The surface this binder covered, on a GNAT family N-acetyltransferase, ran from arginine-rich helices across several strands to the loops beside them, mixing charged side chains with hydrophobic and aromatic ones. The binder was a three-helix miniprotein of 66 residues.

Target sequence: MILIEQITPHNVSAFKEVRLCALREAPYAFGSTYAREVQFDDAEWAKRLERWNGKRGVGFLAMDDSMGCGIAGSLLDESDATRAQLVSMWTAPTHRGRGVGRLLVNAVLDWGKDRNVRTLLLMVTSNNESAIRFYERLGFARTGRTEPYPNDPAQFEHEMSRQVG

Starting binder: MSDEELYEEAKEFFEEYEEFVKKYPELAEKSNLYGLEKLKQSLEEVESGKGDIKRLWYIFIFLYYY

Computed backbone of the complex, before any changes:
């Protein structure tokens, strides 16, 4: 049975393990890297939780008993608290196609509703057809905004959004 | 979060990342170096009064949270 848990100081070790697995498994899907984050000490991991304390941001783990199998997070937009960005989205290869990603996105949407977020946004690389289709099935649509990928300007990202609530 | 708080947090992150790259150049990825340069440019533009705070926010959360 897959359960969604909010990331808190009590499960920071599971968060670290899942985050590092994600960075190692799918490095091209992230802005950060395994090489940098594996060097973080406990204080640095705790600092990330300050932004994910449920007020202006949140993180969620998907747990299969004691095994972390997915992660997603969200941050309110800096200048417009009715908009939030979906970040850190990953599902373990062993758990793909089993609805874990939908559970994680639904948790973010529920958090956003409680915070009066109206729009949940994300950026997805233009060549990631499977991720785009996944988000479309969850009610996201391309906004029409396209930006260069920050780590490689030869690639592009599409903005997608959906309403919360 | 105020624009000033965001600027200071992003600047601290840039300085920590720059120190990491200097200390462990073999571990730095080429794509991370490009992203780091974009963050530096955005910080300089905001500092000079020419920058877009929304662009700084996105580059920062991309490098740290994505």
């Amino acid at each position: 049975m897959i359960l969604i848990e909010q990331i808190t100081p009590h499960n920071v070790s599971a968060f670290k393990e899942v985050r590092l697995c994600a960075l190692r498994e799918a490095p091209y899907a992230f802005g950060s890297t395994y090489a940098r984050e594996v060097q973080f000490d406990d204080a640095e991991w705790a600092k990330r939780l300050e932004r994910w304390n449920g007020k202006r941001g949140v993180g969620f783990l998907a747990m299969d008993d004691s095994m972390g199998c997915g992660i997603a997070g969200s941050l309110l937009d800096e200048s417009d608290a009715t908009r939030a960005q979906l970040v850190s989205m990953w599902t373990a290869p062993t758990h793909r196609g089993r609805g874990v990603g939908r559970l994680l996105v639904n948790a973010v949407l529920d958090w956003g509703k409680d915070r009066n977020v109206r729009t949940l946004l994300l950026m997805v690389t233009s060549n990631n057809e499977s991720a785009i289709r996944f988000y479309e099935r969850l009610g996201f649509a391309r906004t029409g905004r396209t930006e260069p990928y920050p780590n490689d300007p030869a690639q592009f990202e599409h903005e997608m959004s959906r309403q919360v609530g | 979060m105020s624009d000033e708080e965001l600027y200071e947090e992003a600047k601290e992150f840039f300085e920590e990342y720059e120190e990491f790259v200097k200390k462990y150049p073999e571990l730095a990825e080429k794509s991370n170096l490009y992203g780091l340069e974009k963050l530096k440019q955005s910080l300089e533009e905001v500092e000079s009064g020419k920058g877009d705070i929304k662009r700084l926010w996105y580059i920062f959360i991309f490098l740290y949270y994505y």

All structures here were computer models, and every effect on binding was predicted from them rather than measured. Each trial changed the binder and was compared with the reference, the best design up to that point.

With M1L, Y58E, I61V and L63V in place, predicted binding fell sharply. The binder could not be placed reliably, so the new contacts were unknown. Its Y58 had rested against the target's M123 and P150 and hydrogen-bonded to E157. A glutamate there might repel E157, though any of the four changes could have contributed.

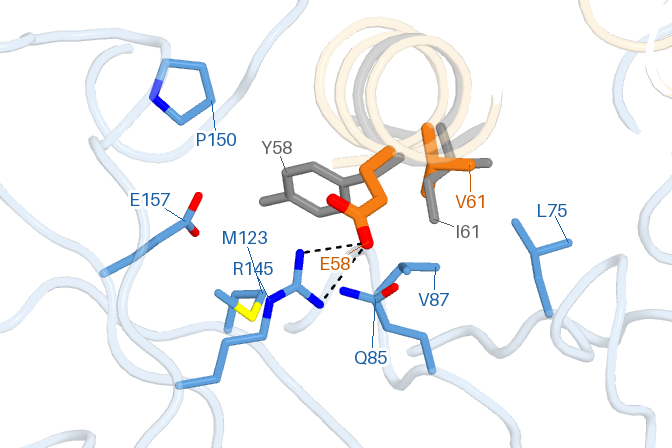
Y58E and I61V near the target's L75, M123, P150 and E157, with old side chains gray, new ones orange and target residues blue. Here and below, any dashes link polar atoms that lie close in one sampled model; the text follows the consensus of the predictions, so the two can differ.

Once F13V, Y34I and F62H were in the sequence, predicted affinity was lower. Valine only grazed the target's R36, and isoleucine lost its P150. Histidine gained a hydrogen bond to the target's E157 but gave up the phenylalanine's contacts with G31 and N151. The new bond apparently did not make up for the combined losses.

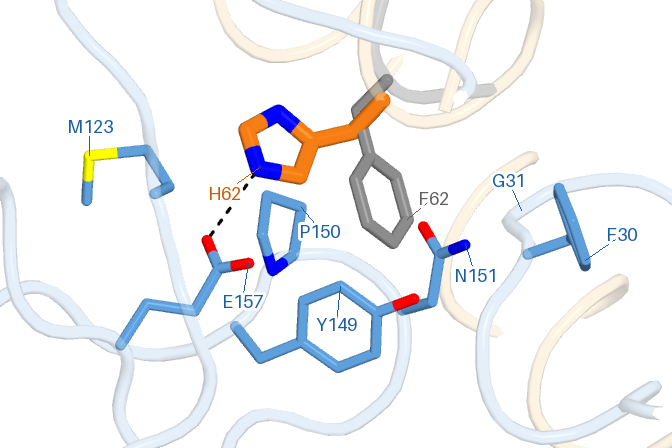
F62H among the target's G31, Y149, P150, N151 and E157.

The Y66R variant was predicted to bind better and became the reference. The binder's last residue kept its backbone hydrogen bond to the target's G31 and its contact with V87, while trading R19, Q85 and L86 for M123 and a salt bridge to E157. Arginine probably suited this spot because its long stem could lie along hydrophobic residues while its tip met an acid.

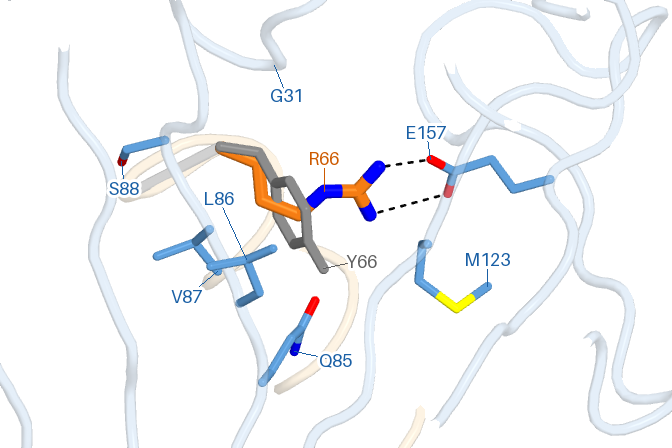
Y66R with the target's G31, Q85, V87, M123 and E157.

Together, G35A, E47K and I59L favored binding in the model, and all were carried forward. The binder's glycine had offered a backbone hydrogen bond to the target's N151, whereas alanine nestled against both P150 and N151. Leucine also reached P150, while binder position 47 had no lasting contact before or after. Closer cover of the proline was a plausible cause, but no change was tested alone.

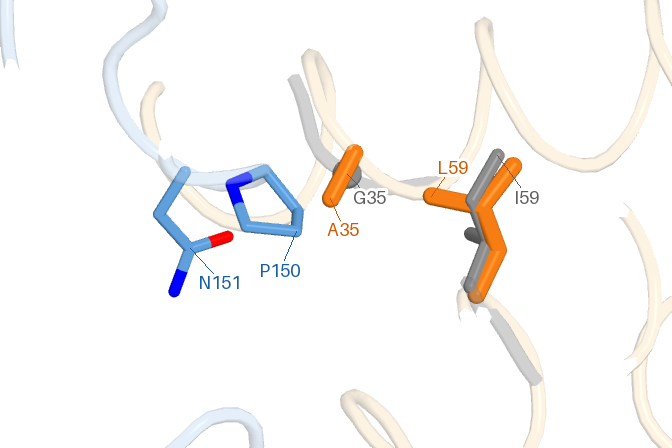
G35A and I59L beside the target's P150 and N151.

Predicted engagement of the target by the F62N, L63I and Y65M variant waned steeply. Asparagine hydrogen-bonded to the target's N151 but lost G31 and Y149, methionine lost the tyrosine's hold on R48 and V87, and isoleucine leaned on G31. Removing two broad rings probably left the interface poorly filled.

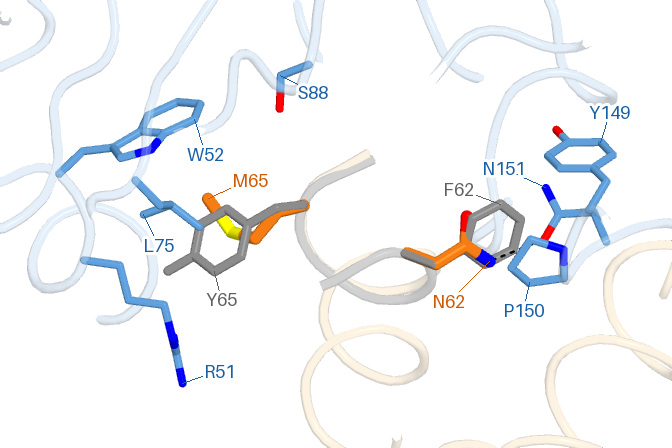
Y65M and F62N with the target's W52, L75, P150 and N151.

The binder with A35L was predicted to underperform the reference. Leucine still touched the target's P150 but lost N151, and the binder's L59 slipped off P150. The space seemed to fit a methyl group better than a bulky branch.

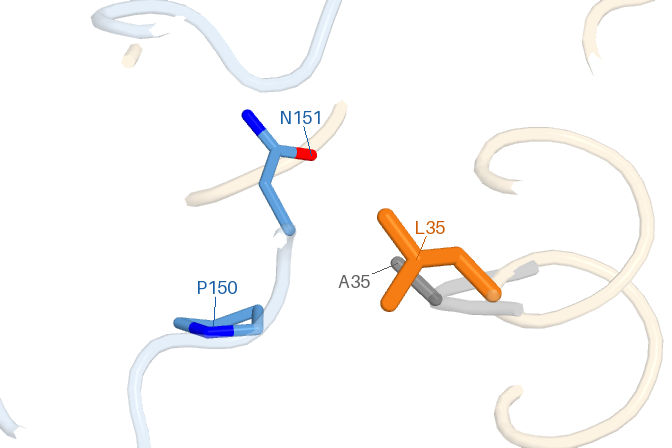
A35L next to the target's P150 and N151.

With Y24N in place, predicted binding stayed about level, and the reference stood. The tyrosine had rested on the target's Q39, while asparagine found no regular partner, suggesting that this contact was dispensable.

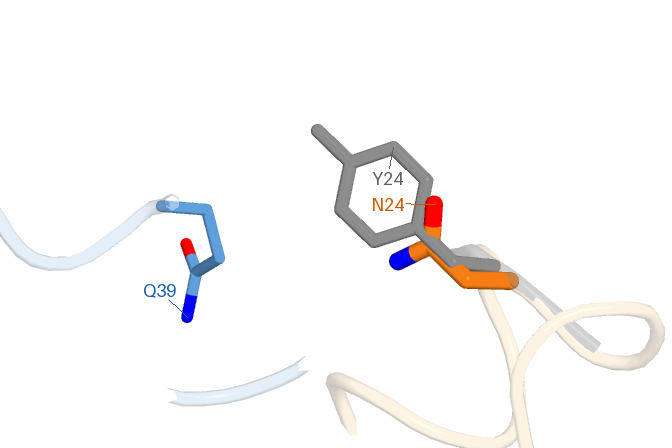
Y24N near the target's Q39.

Once E12M, E16D and Y34W were in the sequence, predicted affinity was essentially unchanged, so none was kept. Both glutamates lost salt bridges to the target's K47, but the aspartate paired with R36 and escaped a nearby like charge, E44. Tryptophan met the target's P153 as tyrosine had. Gains and losses may have cancelled.

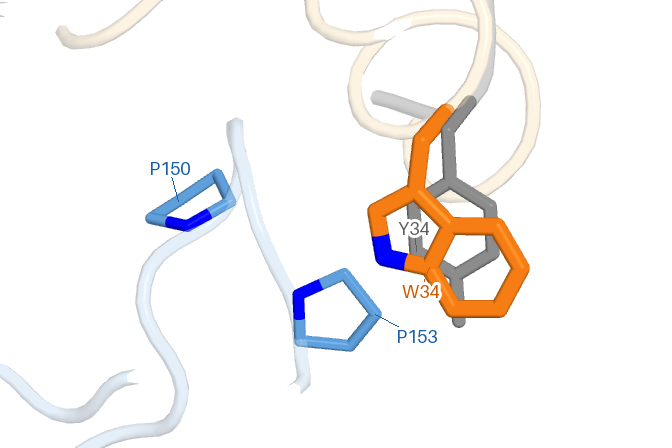
Y34W beside the target's P150 and P153.

The E16D, Y24F and L27K variant brought no predicted gain or loss and was set aside. This time the aspartate left the target's K47 and E44 and only brushed R36. Phenylalanine lost the target's Q39, and lysine, like the leucine before it, hardly reached the surface. These edge contacts appeared to matter little.

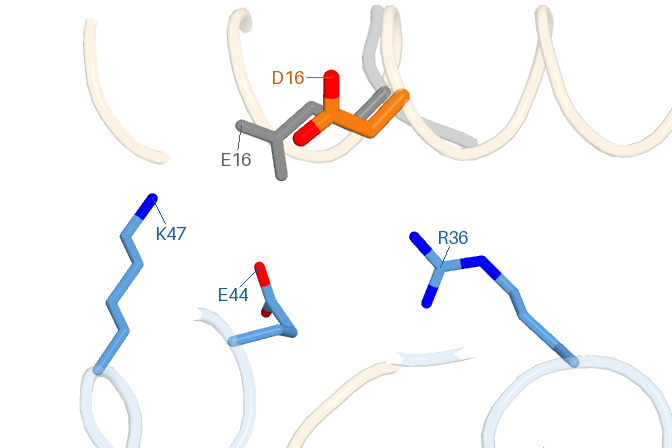
E16D among the target's R36, E44 and K47.

The combination of A35S, F62R and Y64F strongly disfavored binding in the model, leaving no dependable binding position to inspect. It removed the binder's ring from the target's Y149–N151 loop, along with the hydroxyl of Y64, a residue that had hydrogen-bonded to the target's E44 and R48. Either loss, or the more polar serine, could have hurt.

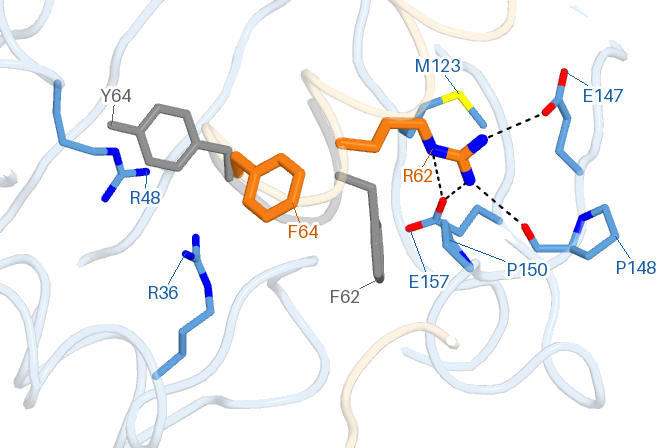
F62R and Y64F with the target's R36, R48, P150 and E157.

Predicted engagement by the Y34I, A35N, F62R and R66F variant dropped heavily, again without a trustworthy arrangement of the complex. Phenylalanine could not reproduce the salt bridge to the target's E157. The trial shared F62R with the previous one, which made that change a suspect without isolating it.

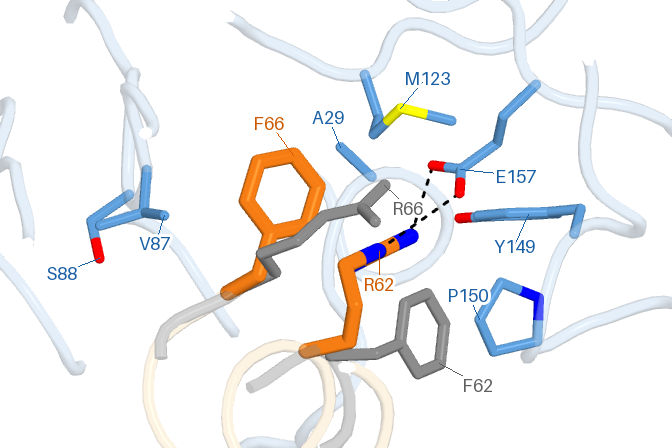
R66F and F62R near the target's V87, M123, Y149 and E157.

The binder with F13V, Y24N, A28V and E29D was predicted to outbind the reference and replaced it. Valine 13 and asparagine 24 merely skimmed the target's R36 and Q39, where the rings had made firmer contact, and positions 28 and 29 held no regular partner. Elsewhere, the binder's E16 paired with the target's R36 and touched F40, and its E5 paired with R56. The benefit may have been indirect, through better placement of these acids.

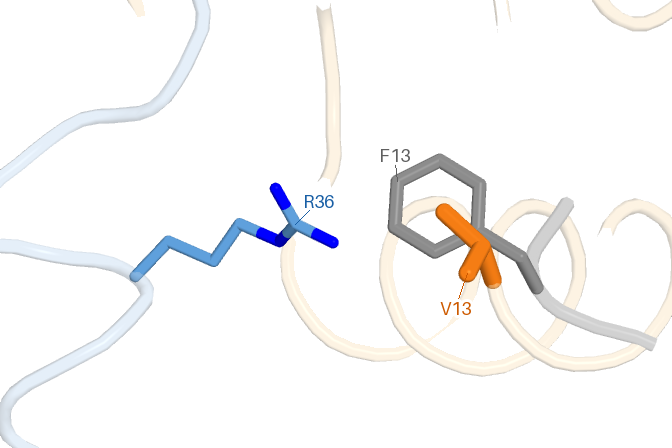
F13V next to the target's R36.

With Y34I, R55N and F62Y in place, predicted binding rose, and all three were carried forward. Tyrosine kept the phenylalanine's contacts with the target's G31, Y149, P150 and N151 and added hydrogen bonds to Y149 and N151. Isoleucine touched the target's N151 as well as P153, while asparagine gave up a salt bridge to E147. Adding a hydroxyl while keeping the ring was an appealing explanation, though the credit could not be divided.

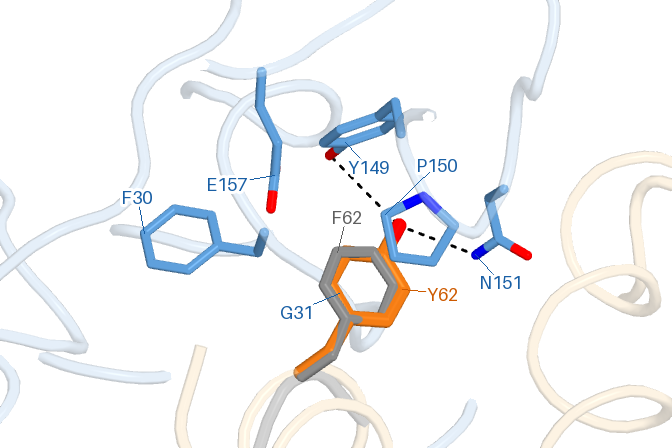
F62Y among the target's G31, Y149, P150 and N151.

Once E5R, L6R, E9A and I34E were in the sequence, predicted affinity was much lower. Binder positions 5 and 9 lost their salt bridges to the target's R56 and R51, while positions 6 and 34 kept their neighbors. Making the first helix more positive beside target arginines was probably costly, as might have been placing an acid against the target's P153.

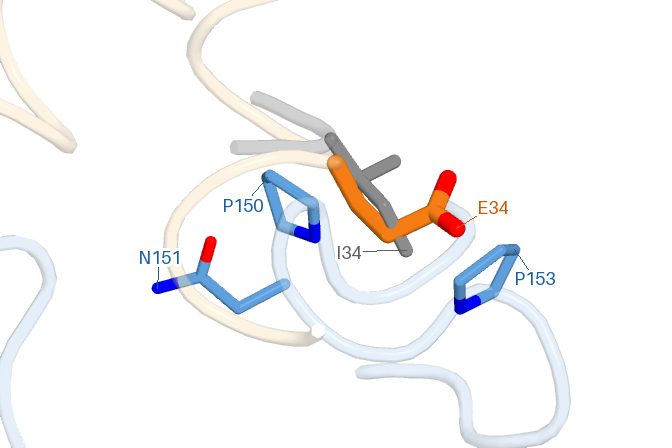
I34E beside the target's P150, N151 and P153.

The Y65L variant was predicted to bind far worse. Leucine retained the target's W52, L75, V87 and S88 but lost R48 and R51, including a hydrogen bond to the R48 backbone. Methionine had also lost R48, so the site seemed to need tyrosine's reach and hydrogen bonding as well as hydrophobic bulk.

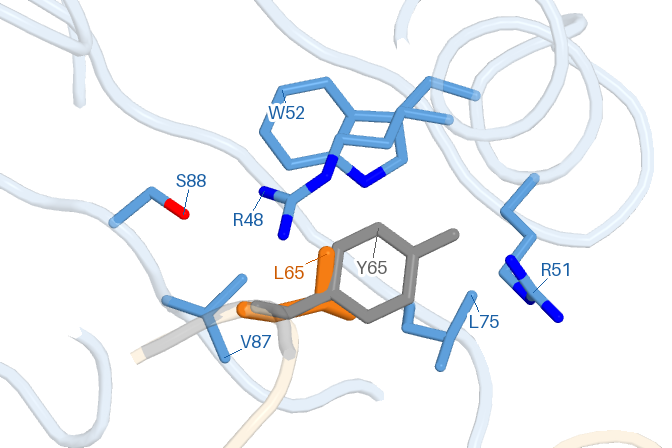
Y65L with the target's R48, R51, W52, L75 and V87.

I34L had a roughly neutral influence on predicted binding and was not adopted. Leucine lay against the target's N151 and P153 just as isoleucine had, suggesting that the exact branching mattered little.

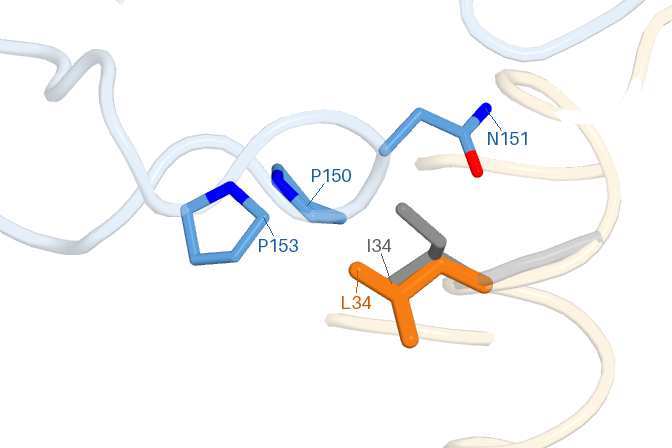
I34L near the target's P150, N151 and P153.

Predicted engagement by the N24G variant weakened greatly. Asparagine had only grazed the target's Q39, so the contacts did not explain the drop. Since tyrosine, phenylalanine and asparagine had all been tolerated, glycine may have made this binder loop too flexible.

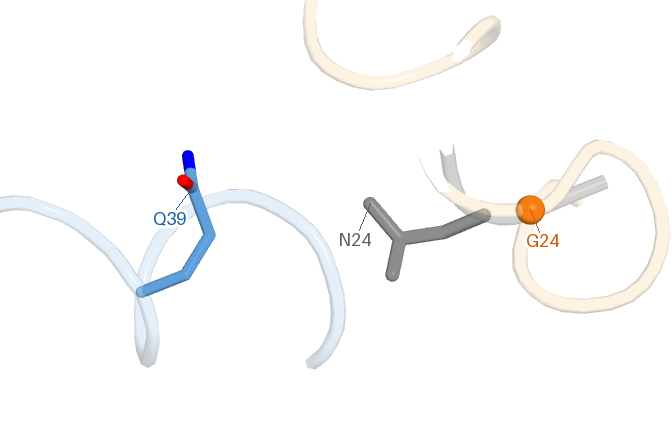
N24G beside the target's Q39.

The best design was therefore the one completed by Y34I, R55N and F62Y. It also carried F13V, Y24N, A28V, E29D, G35A, E47K, I59L and Y66R, and was predicted to bind far better than the start, with a confidently modelled interface.

Final binder: MSDEELYEEAKEVFEEYEEFVKKNPELVDKSNLIALEKLKQSLEEVKSGKGDIKNLWYLFIYLYYR

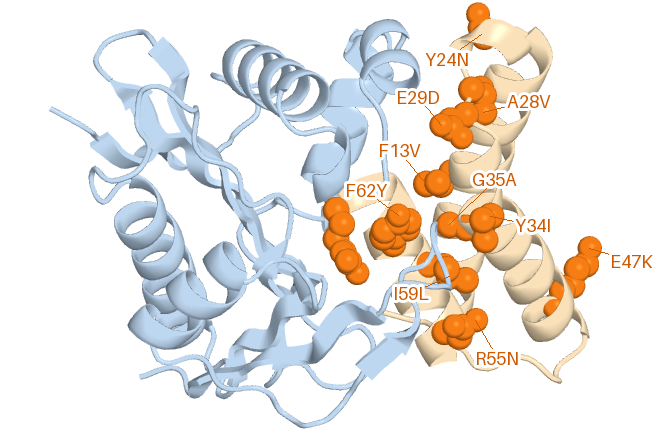
The final complex, with the target pale blue, the binder pale orange and side chains that differ from the start as orange spheres.

For this target, the predictions favored an aromatic-rich final helix ending in a positive charge. The clearest evidence supported tyrosine at binder position 65, spanning the target's R48, R51, W52, L75 and V87, and arginine at 66, reaching its E157. Less directly, they favored a phenylalanine or tyrosine ring at 62 against the target's Y149–N151 loop, with tyrosine in the best design. The binder's W57, Y58, I61 and Y64 completed this face, though none was tested alone.

Around that core, the models preferred a small alanine at binder position 35, accepted several hydrophobic side chains at 34, and did best with acids at 5, 9 and 16 facing the target's arginines. They argued against leucine at 35 or 65 and glycine at 24. From combined changes only, they also cautioned against histidine, asparagine or arginine at 62, and against making the first helix more positive.